# Designing a minibinder against a twin-arginine translocation signal domain-containing protein

A site built largely from β-strands poses a double chemical problem: its backbone needs hydrogen-bond partners, while its nonpolar side chains, interspersed with charged ones, need shelter from water. Here an 80-residue minibinder meets such a site on a twin-arginine translocation signal domain-containing protein from Zoogloeaceae. All structures and binding outcomes are computational estimates, with none measured experimentally.

Target sequence: MNRRRFLHHCAALGALLAGGLPLAARAAGLAARPPFEAKTLAAALQALGASETRSSADLLLEAPDVAENGASVPLDITSKLPDTRRISVLVDDNPQPLAMQLEFSPGVQARFHGRVKLNRSSTVRVLAEAGDAKYLVSRPVQVTIGGCGV

Starting binder: QAVSLEIEELPDGTYRITLVLGDTVRPGEEHTLRLWMPDGELQVINHTNVDIVEEETEPGYIKLTFVVKEKNAEVEIWLQ

Structure prediction before any mutation:
Amino acid sequence: MNRRRFLHHCAALGALLAGGLPLAARAAGLAARPPFEAKTLAAALQALGASETRSSADLLLEAPDVAENGASVPLDITSKLPDTRRISVLVDDNPQPLAMQLEFSPGVQARFHGRVKLNRSSTVRVLAEAGDAKYLVSRPVQVTIGGCGV
Amino acid sequence: QAVSLEIEELPDGTYRITLVLGDTVRPGEEHTLRLWMPDGELQVINHTNVDIVEEETEPGYIKLTFVVKEKNAEVEIWLQ
Repeated sequence: MNRRRFLHHCAALGALLAGGLPLAARAAGLAARPPFEAKTLAAALQALGASETRSSADLLLEAPDVAENGASVPLDITSKLPDTRRISVLVDDNPQPLAMQLEFSPGVQARFHGRVKLNRSSTVRVLAEAGDAKYLVSRPVQVTIGGCGV
Repeated sequence: QAVSLEIEELPDGTYRITLVLGDTVRPGEEHTLRLWMPDGELQVINHTNVDIVEEETEPGYIKLTFVVKEKNAEVEIWLQ
């Protein structure tokens, strides 16, 4: 457990408080953890404040229609939206739908090239927070061997 | 003008995450990036043409404060 940067005040931090982390560093180290504990897509989107979203041709998600190995599905994500500050990747049917989140300081265009795990055929979704709006793009992906339980 | 994040699976089942800090991240300016994963430990293992001013980690989380020095800046992060 990496407790050196956690804030004293959370119940989860009670056992860590003897360490005496500086208050400013503790506050900075407690950047709000995105809602990775949500068990459904709807709960994850609600926790991200994204019950209402838009679409845009400037939010690009490339993914294969069919992946042979669900343990490692390639994704390519680009946001051309002005002022993109945060990108979240979600997989509808994973036990934990929120797969990752990336946040940037202003003036940075977001790009992701990587892989995610799909336990079974599912829709991959990307939420981009840009300006004062939230944008969603989705791609269904079928897998022949799931990322878990094969 | 972009920060690209590339993830590569290593033979031992861990991951190397490469942050490619494109030419349009202005040299001399301080920037931040935060990355959250469902679990695991994140650690900077290399950086090229960039100064890491501050690195903060927690389980499943890393924050980098950085200043780009030259073109073709990269930061490599290990996720285990």

Initially, binder strand 1 pairs with target Gln109, Arg111 and His113, and strand 3 with target Gln101, Glu103 and Ser105. The backbones of binder Met37, Pro38 and Pro59 hydrogen-bond to target Arg33. All mutations are in the binder. Each mutant derives from, and is compared with, the incumbent, the best design so far.

## 1. Positions 58 and 60

Tryptophan in place of Glu58 (strand 5), with leucine in place of loop residue Gly60, is expected to reduce affinity greatly. Glu58 only grazes the target, whereas Trp58 rests against target Ala25 and Arg26, and Leu60 finds no lasting partner. The binder moves, and its Met37 and Pro38 lose their bonds to target Arg33.

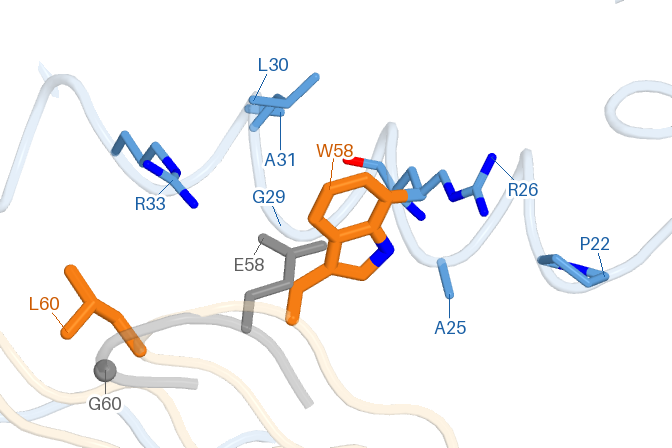
Trp58 and Leu60 near target Ala25, Arg26 and Arg33, with old side chains gray, new ones orange and target residues blue. Here and below, any dashes link polar atoms that lie close in one sampled model; a bond that most other predictions lack is treated as absent in the text.

## 2. Positions 34 and 38

With proline in place of Arg34 (strand 3) and serine in place of loop residue Pro38, computed binding goes down sharply. No reliable complex emerges. Proline lacks an amide hydrogen, so it plausibly disrupts backbone pairing with target Glu103, while serine may cover target Phe36 and Ala99 less well.

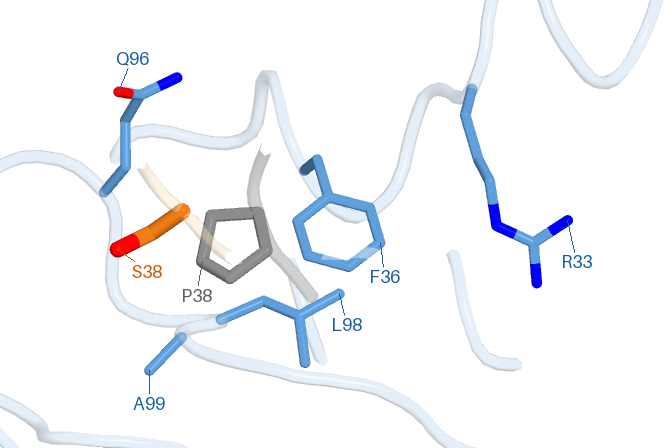
Serine in place of Pro38, with target Arg33, Phe36 and Ala99.

## 3. Positions 34 and 39

Asparagine in place of Arg34, with tyrosine in place of loop residue Asp39, gives a poorer predicted binder. Asn34 keeps the pairing with target Glu103 and adds a hydrogen bond, while Tyr39 merely brushes target Gln96. The cost may lie in the binder's repositioning, which loosens its Met37–Pro38 loop from target Arg33 and Met100.

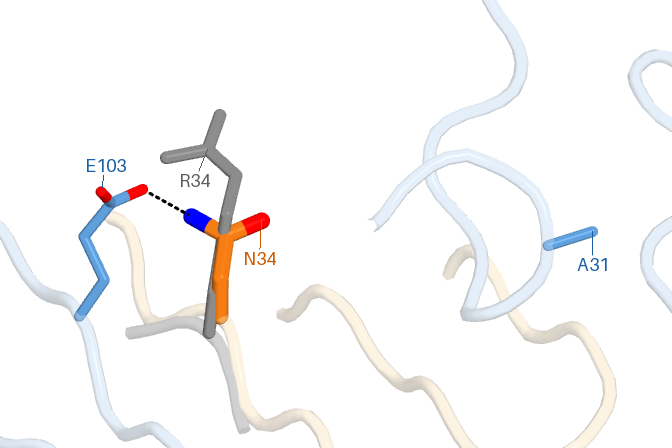
Asparagine in place of Arg34, with target Ala31 and Glu103.

## 4. Positions 1 and 33

Tyrosine in place of the terminal Gln1 and aspartate in place of Leu33 (strand 3) send computed binding down steeply. Position 1 stays peripheral. Leu33 covers target Leu102 and Phe104, whereas Asp33, in a shifted complex, hydrogen-bonds to target Ser105. A carboxylate probably suits this nonpolar patch badly.

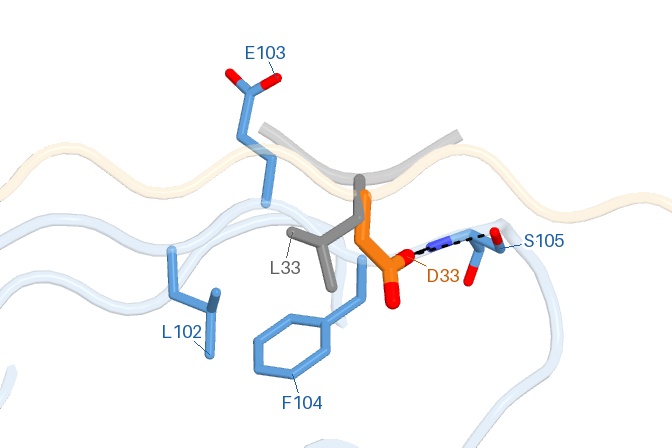
Aspartate in place of Leu33, with target Leu102, Phe104 and Ser105.

## 5. Positions 56 and 61

The mutant with glycine in place of Glu56 (strand 5) and histidine in place of Tyr61 (strand 6) is a much poorer predicted binder. Position 61 exchanges target Ala31 for Phe36, and the displaced binder loses packing at Val3, Leu35 and Trp36. Neither residue at 56 engages the target steadily, but glycine may destabilize the strand.

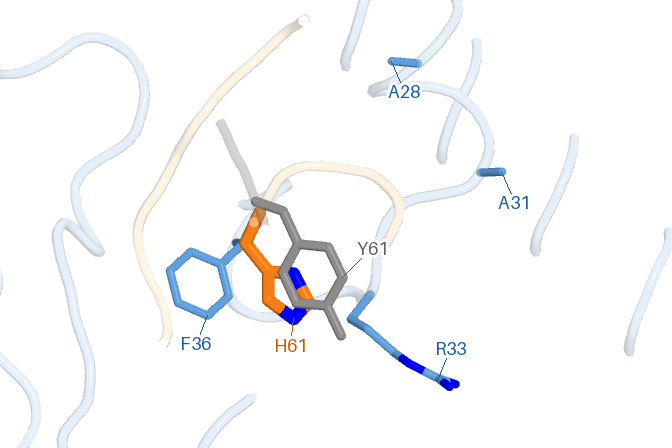
Histidine in place of Tyr61, with target Ala31 and Phe36.

## 6. Positions 56 and 61 revisited

Aspartate in place of Glu56 and tryptophan in place of Tyr61 are expected to reduce affinity severely. Trp61 loses the contact with target Ala31, and binder strand 1 rearranges. Tyrosine may fit better than either replacement ring, but both mutants also remove Glu56, so the cause is unresolved.

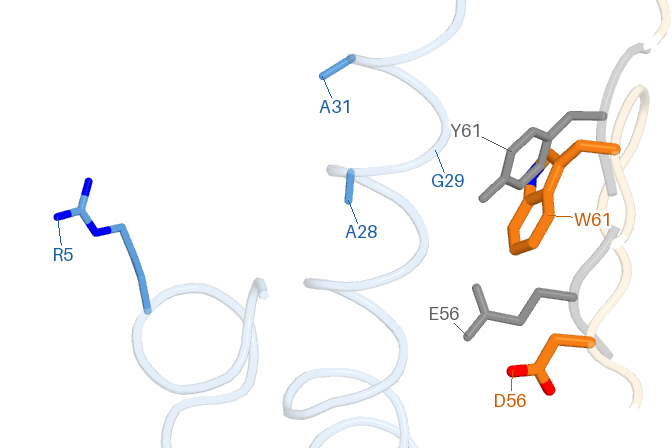
Binder Asp56 and Trp61, with target Arg5, Ala28 and Ala31.

## 7. Positions 1 and 7

With aspartate in place of Gln1 and leucine in place of Ile7 (strand 1), computed binding goes down. Leu7 still pairs with target His113 but no longer lies against Phe112, and the shifted binder loses bonds to target Arg33. Isoleucine's β-branched shape may suit this strand better.

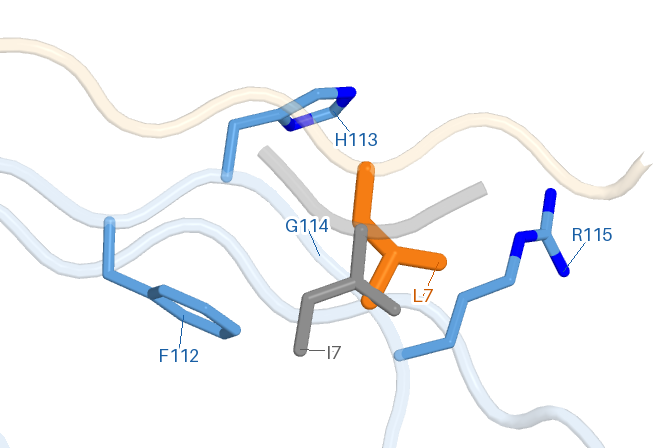
Leucine in place of Ile7, with target Phe112 and His113.

## 8. Positions 1 and 36

Asparagine in place of Gln1, with tyrosine in place of Trp36 (strand 3), yields a poorer predicted binder. Tyr36 retains contact with target Phe36, Gln101 and Glu103, but gives up target Pro34 and the hydrogen bond to the Ala32 backbone. Losses elsewhere, at target Leu102 and Arg33, may also contribute.

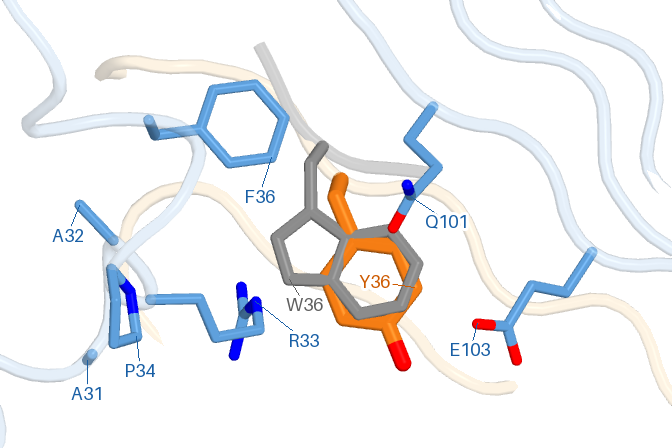
Tyrosine in place of Trp36, with target Ala32, Pro34, Phe36 and Gln101.

## 9. Positions 1 and 38

Histidine in place of Gln1 and glutamine in place of Pro38 leave computed binding essentially unchanged. Gln38 preserves packing against target Phe36 and Ala99, and trades the bond to Arg33 for bonds to the target backbone at Gln96 and Leu98. The exchange appears even, and neither mutation is kept.

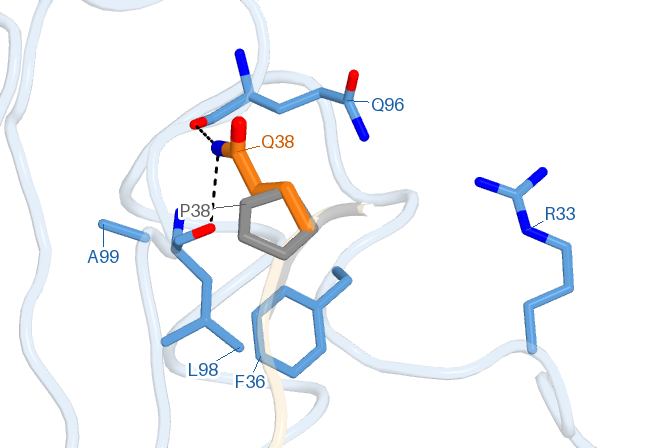
Glutamine in place of Pro38, with target Phe36, Gln96, Leu98 and Ala99.

## 10. Positions 55 and 56

Arginine in place of Glu55 and glycine in place of Glu56, both in strand 5, are expected to reduce affinity greatly. The complex cannot be modelled confidently, and the glutamates' scant contacts do not explain why. Lost negative charge near target Arg5, or a floppier strand, could be responsible.

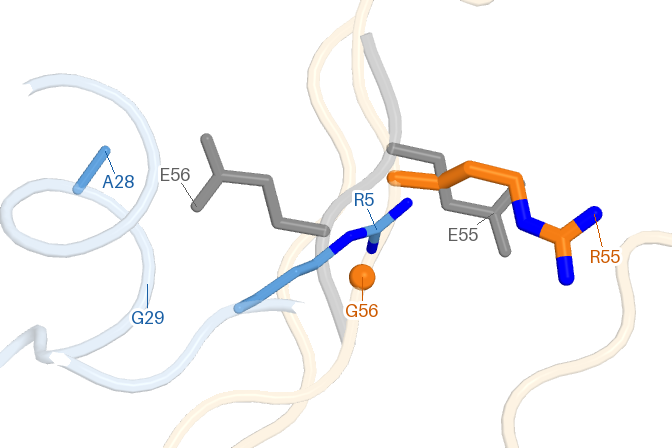
Binder Arg55 and Gly56 superimposed on the incumbent complex, with target Arg5, Ala28 and Gly29.

## 11. Positions 35 and 36

Glutamate in place of Leu35 and lysine in place of Trp36 make a far poorer predicted binder. It has no dependable placement on the target. The original strand 3 residues cover target Leu102, Pro34 and Phe36, where charged replacements would probably pay heavily for shedding water.

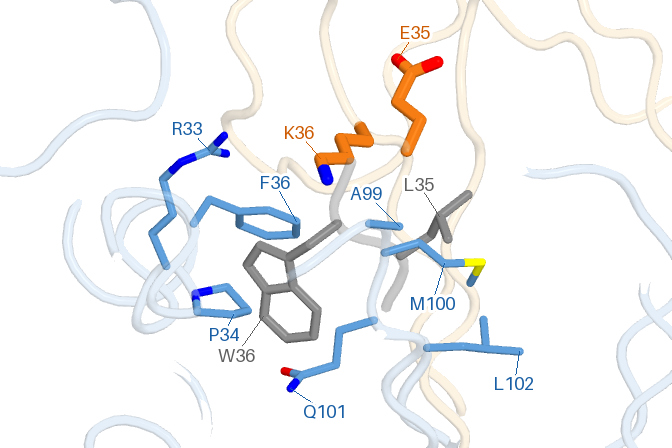
Binder Glu35 and Lys36 superimposed on the incumbent complex, with target Phe36, Gln101 and Leu102.

## 12. Positions 9 and 57

With arginine in place of Glu9 (strand 1) and valine in place of Thr57 (strand 5), predicted affinity stays about level. Arg9 skims target His113 to Arg115, and Val57 makes no stable contact. Binder Leu5 slides from target Leu102 and Phe112 to Phe104 and Val108, without evident net benefit. The starting design remains the incumbent.

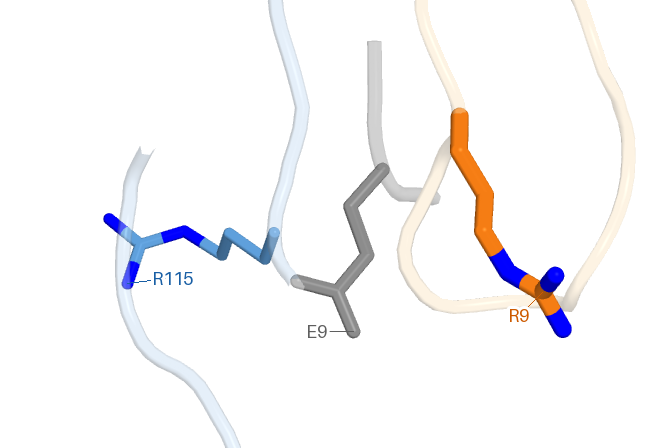
Arginine in place of Glu9 near target Arg115, with the old binder overlaid on the new complex.

## 13. Positions 4 and 9

Lysine in place of Ser4 and glutamine in place of Glu9, both in strand 1, are expected to enhance affinity. Whereas Glu9 has no steady partner, Gln9 pairs with target His113 and hydrogen-bonds to the Arg115 backbone. Lys4 lightly touches target Gln109.

The strand slips along the target by about two residues, so binder Leu5 now pairs with target Gln109, and binder Ile7 with target Arg111. Leu5 leaves target Leu102 and Phe112, but Ile7 takes over the former. Recruiting more of the strand plausibly explains the gain, although neither mutation is tested alone. Both are carried forward.

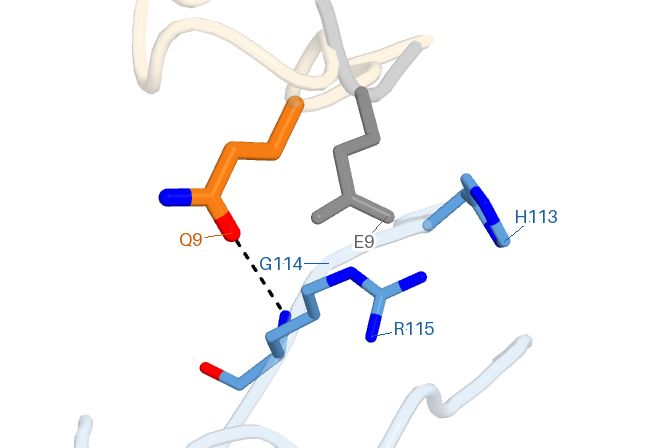
Glutamine in place of Glu9 near target His113, Gly114 and Arg115, with the old binder overlaid on the new complex.

## 14. Positions 34 and 36

With alanine in place of Arg34 and isoleucine in place of Trp36, computed binding goes up. Ala34 gives up a salt bridge to target Glu103 but preserves the backbone pairing. Ile36 releases target Ala28, Leu30 and Arg33 while holding Phe36, Gln101 and Glu103. Elsewhere, binder Ile7 reaches target Phe104, and binder Thr32 gains a bond to the target's Ser105 backbone.

Smaller side chains may let the strands settle together. Tyr36 has the same partners in mutant 8 yet fares worse, so shape or the accompanying mutations probably matter. This mutant becomes the incumbent.

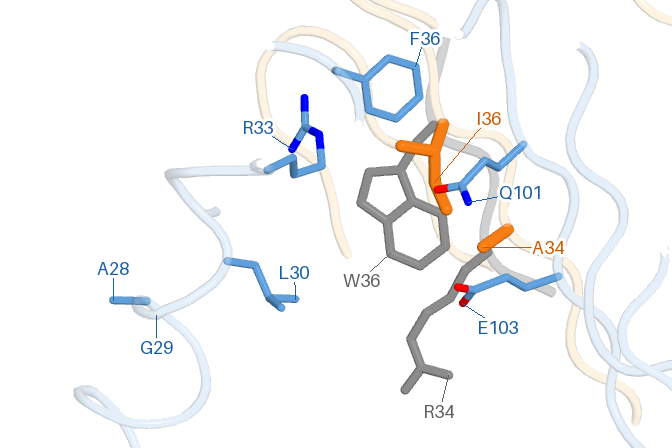
Binder Ala34 and Ile36, with target Phe36, Gln101 and Glu103.

## 15. Positions 3 and 31

Methionine in place of Val3 (strand 1) and tyrosine in place of His31 (strand 3) are expected to reduce affinity. Met3 adds backbone pairing with target Gly107 but loses valine's packing against Val108, while position 31 remains marginal. A compact side chain may be worth more here than the extra pairing.

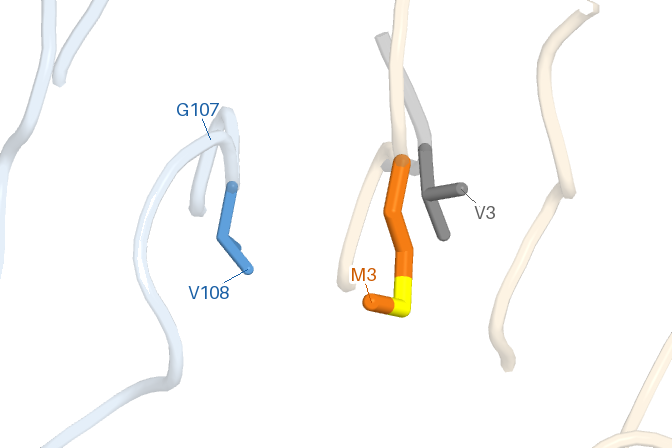
Methionine in place of Val3, with target Gly107 and Val108.

## 16. Positions 52 and 53

Alanine in place of Ile52 and leucine in place of Val53, both in strand 5, give a comparable predicted binder. Ala52 stays disengaged, while Leu53 newly pairs with and rests against target Phe6. Binder Ile7 loses target Phe104, perhaps offsetting that gain. Neither mutation is retained.

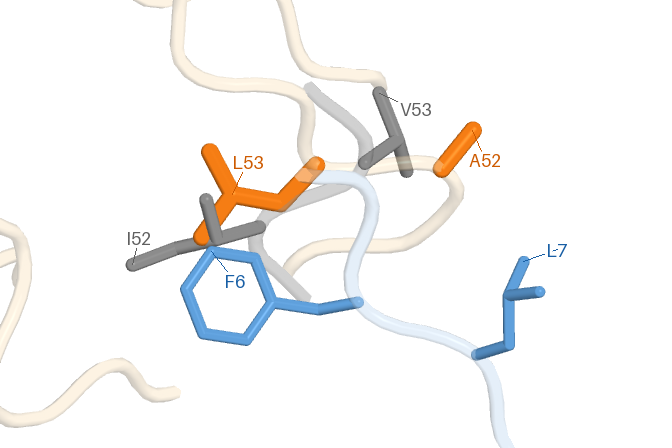
Binder Ala52 and Leu53, with target Phe6 and Leu7.

## What the target wants from a binder

The best design overall is mutant 14, which carries Lys4, Gln9, Ala34 and Ile36.

Final binder: QAVKLEIEQLPDGTYRITLVLGDTVRPGEEHTLALIMPDGELQVINHTNVDIVEEETEPGYIKLTFVVKEKNAEVEIWLQ

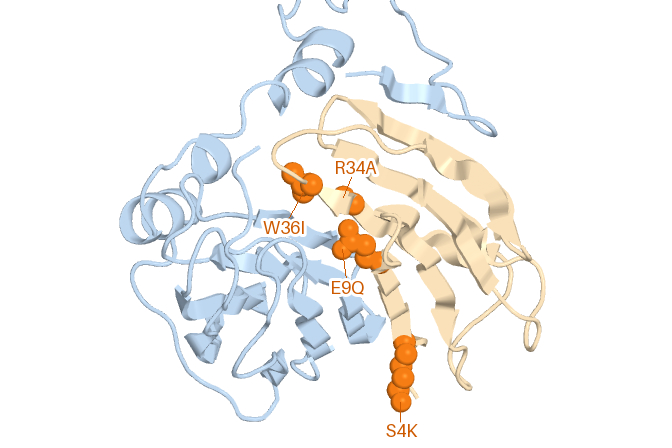
The final complex, with the target pale blue, the binder pale orange and side chains that differ from the start as orange spheres.

The predictions favor two binder strands paired with the target backbone: positions 3, 5, 7 and 9 along target Gln109 to His113, and positions 32, 34 and 36 along target Gln101 to Ser105. Branched nonpolar side chains at binder Val3, Leu5, Ile7, Leu33 and Leu35 cover target Leu102, Phe104, Val108 and Phe112. Neutral polar Gln9 (introduced with Lys4) and Thr32 add hydrogen bonds at the margins. A small Ala34 is favored together with a compact Ile36, which joins binder Pro38 against target Phe36. Glutamine also appears tolerated at 38.

Because the mutations come in pairs, the cautions are inferences. The predictions disfavor charges at binder positions 33, 35 and 36, proline or glycine within strands, methionine at 3, leucine at 7, and replacing Glu56 along with Glu55 or Tyr61.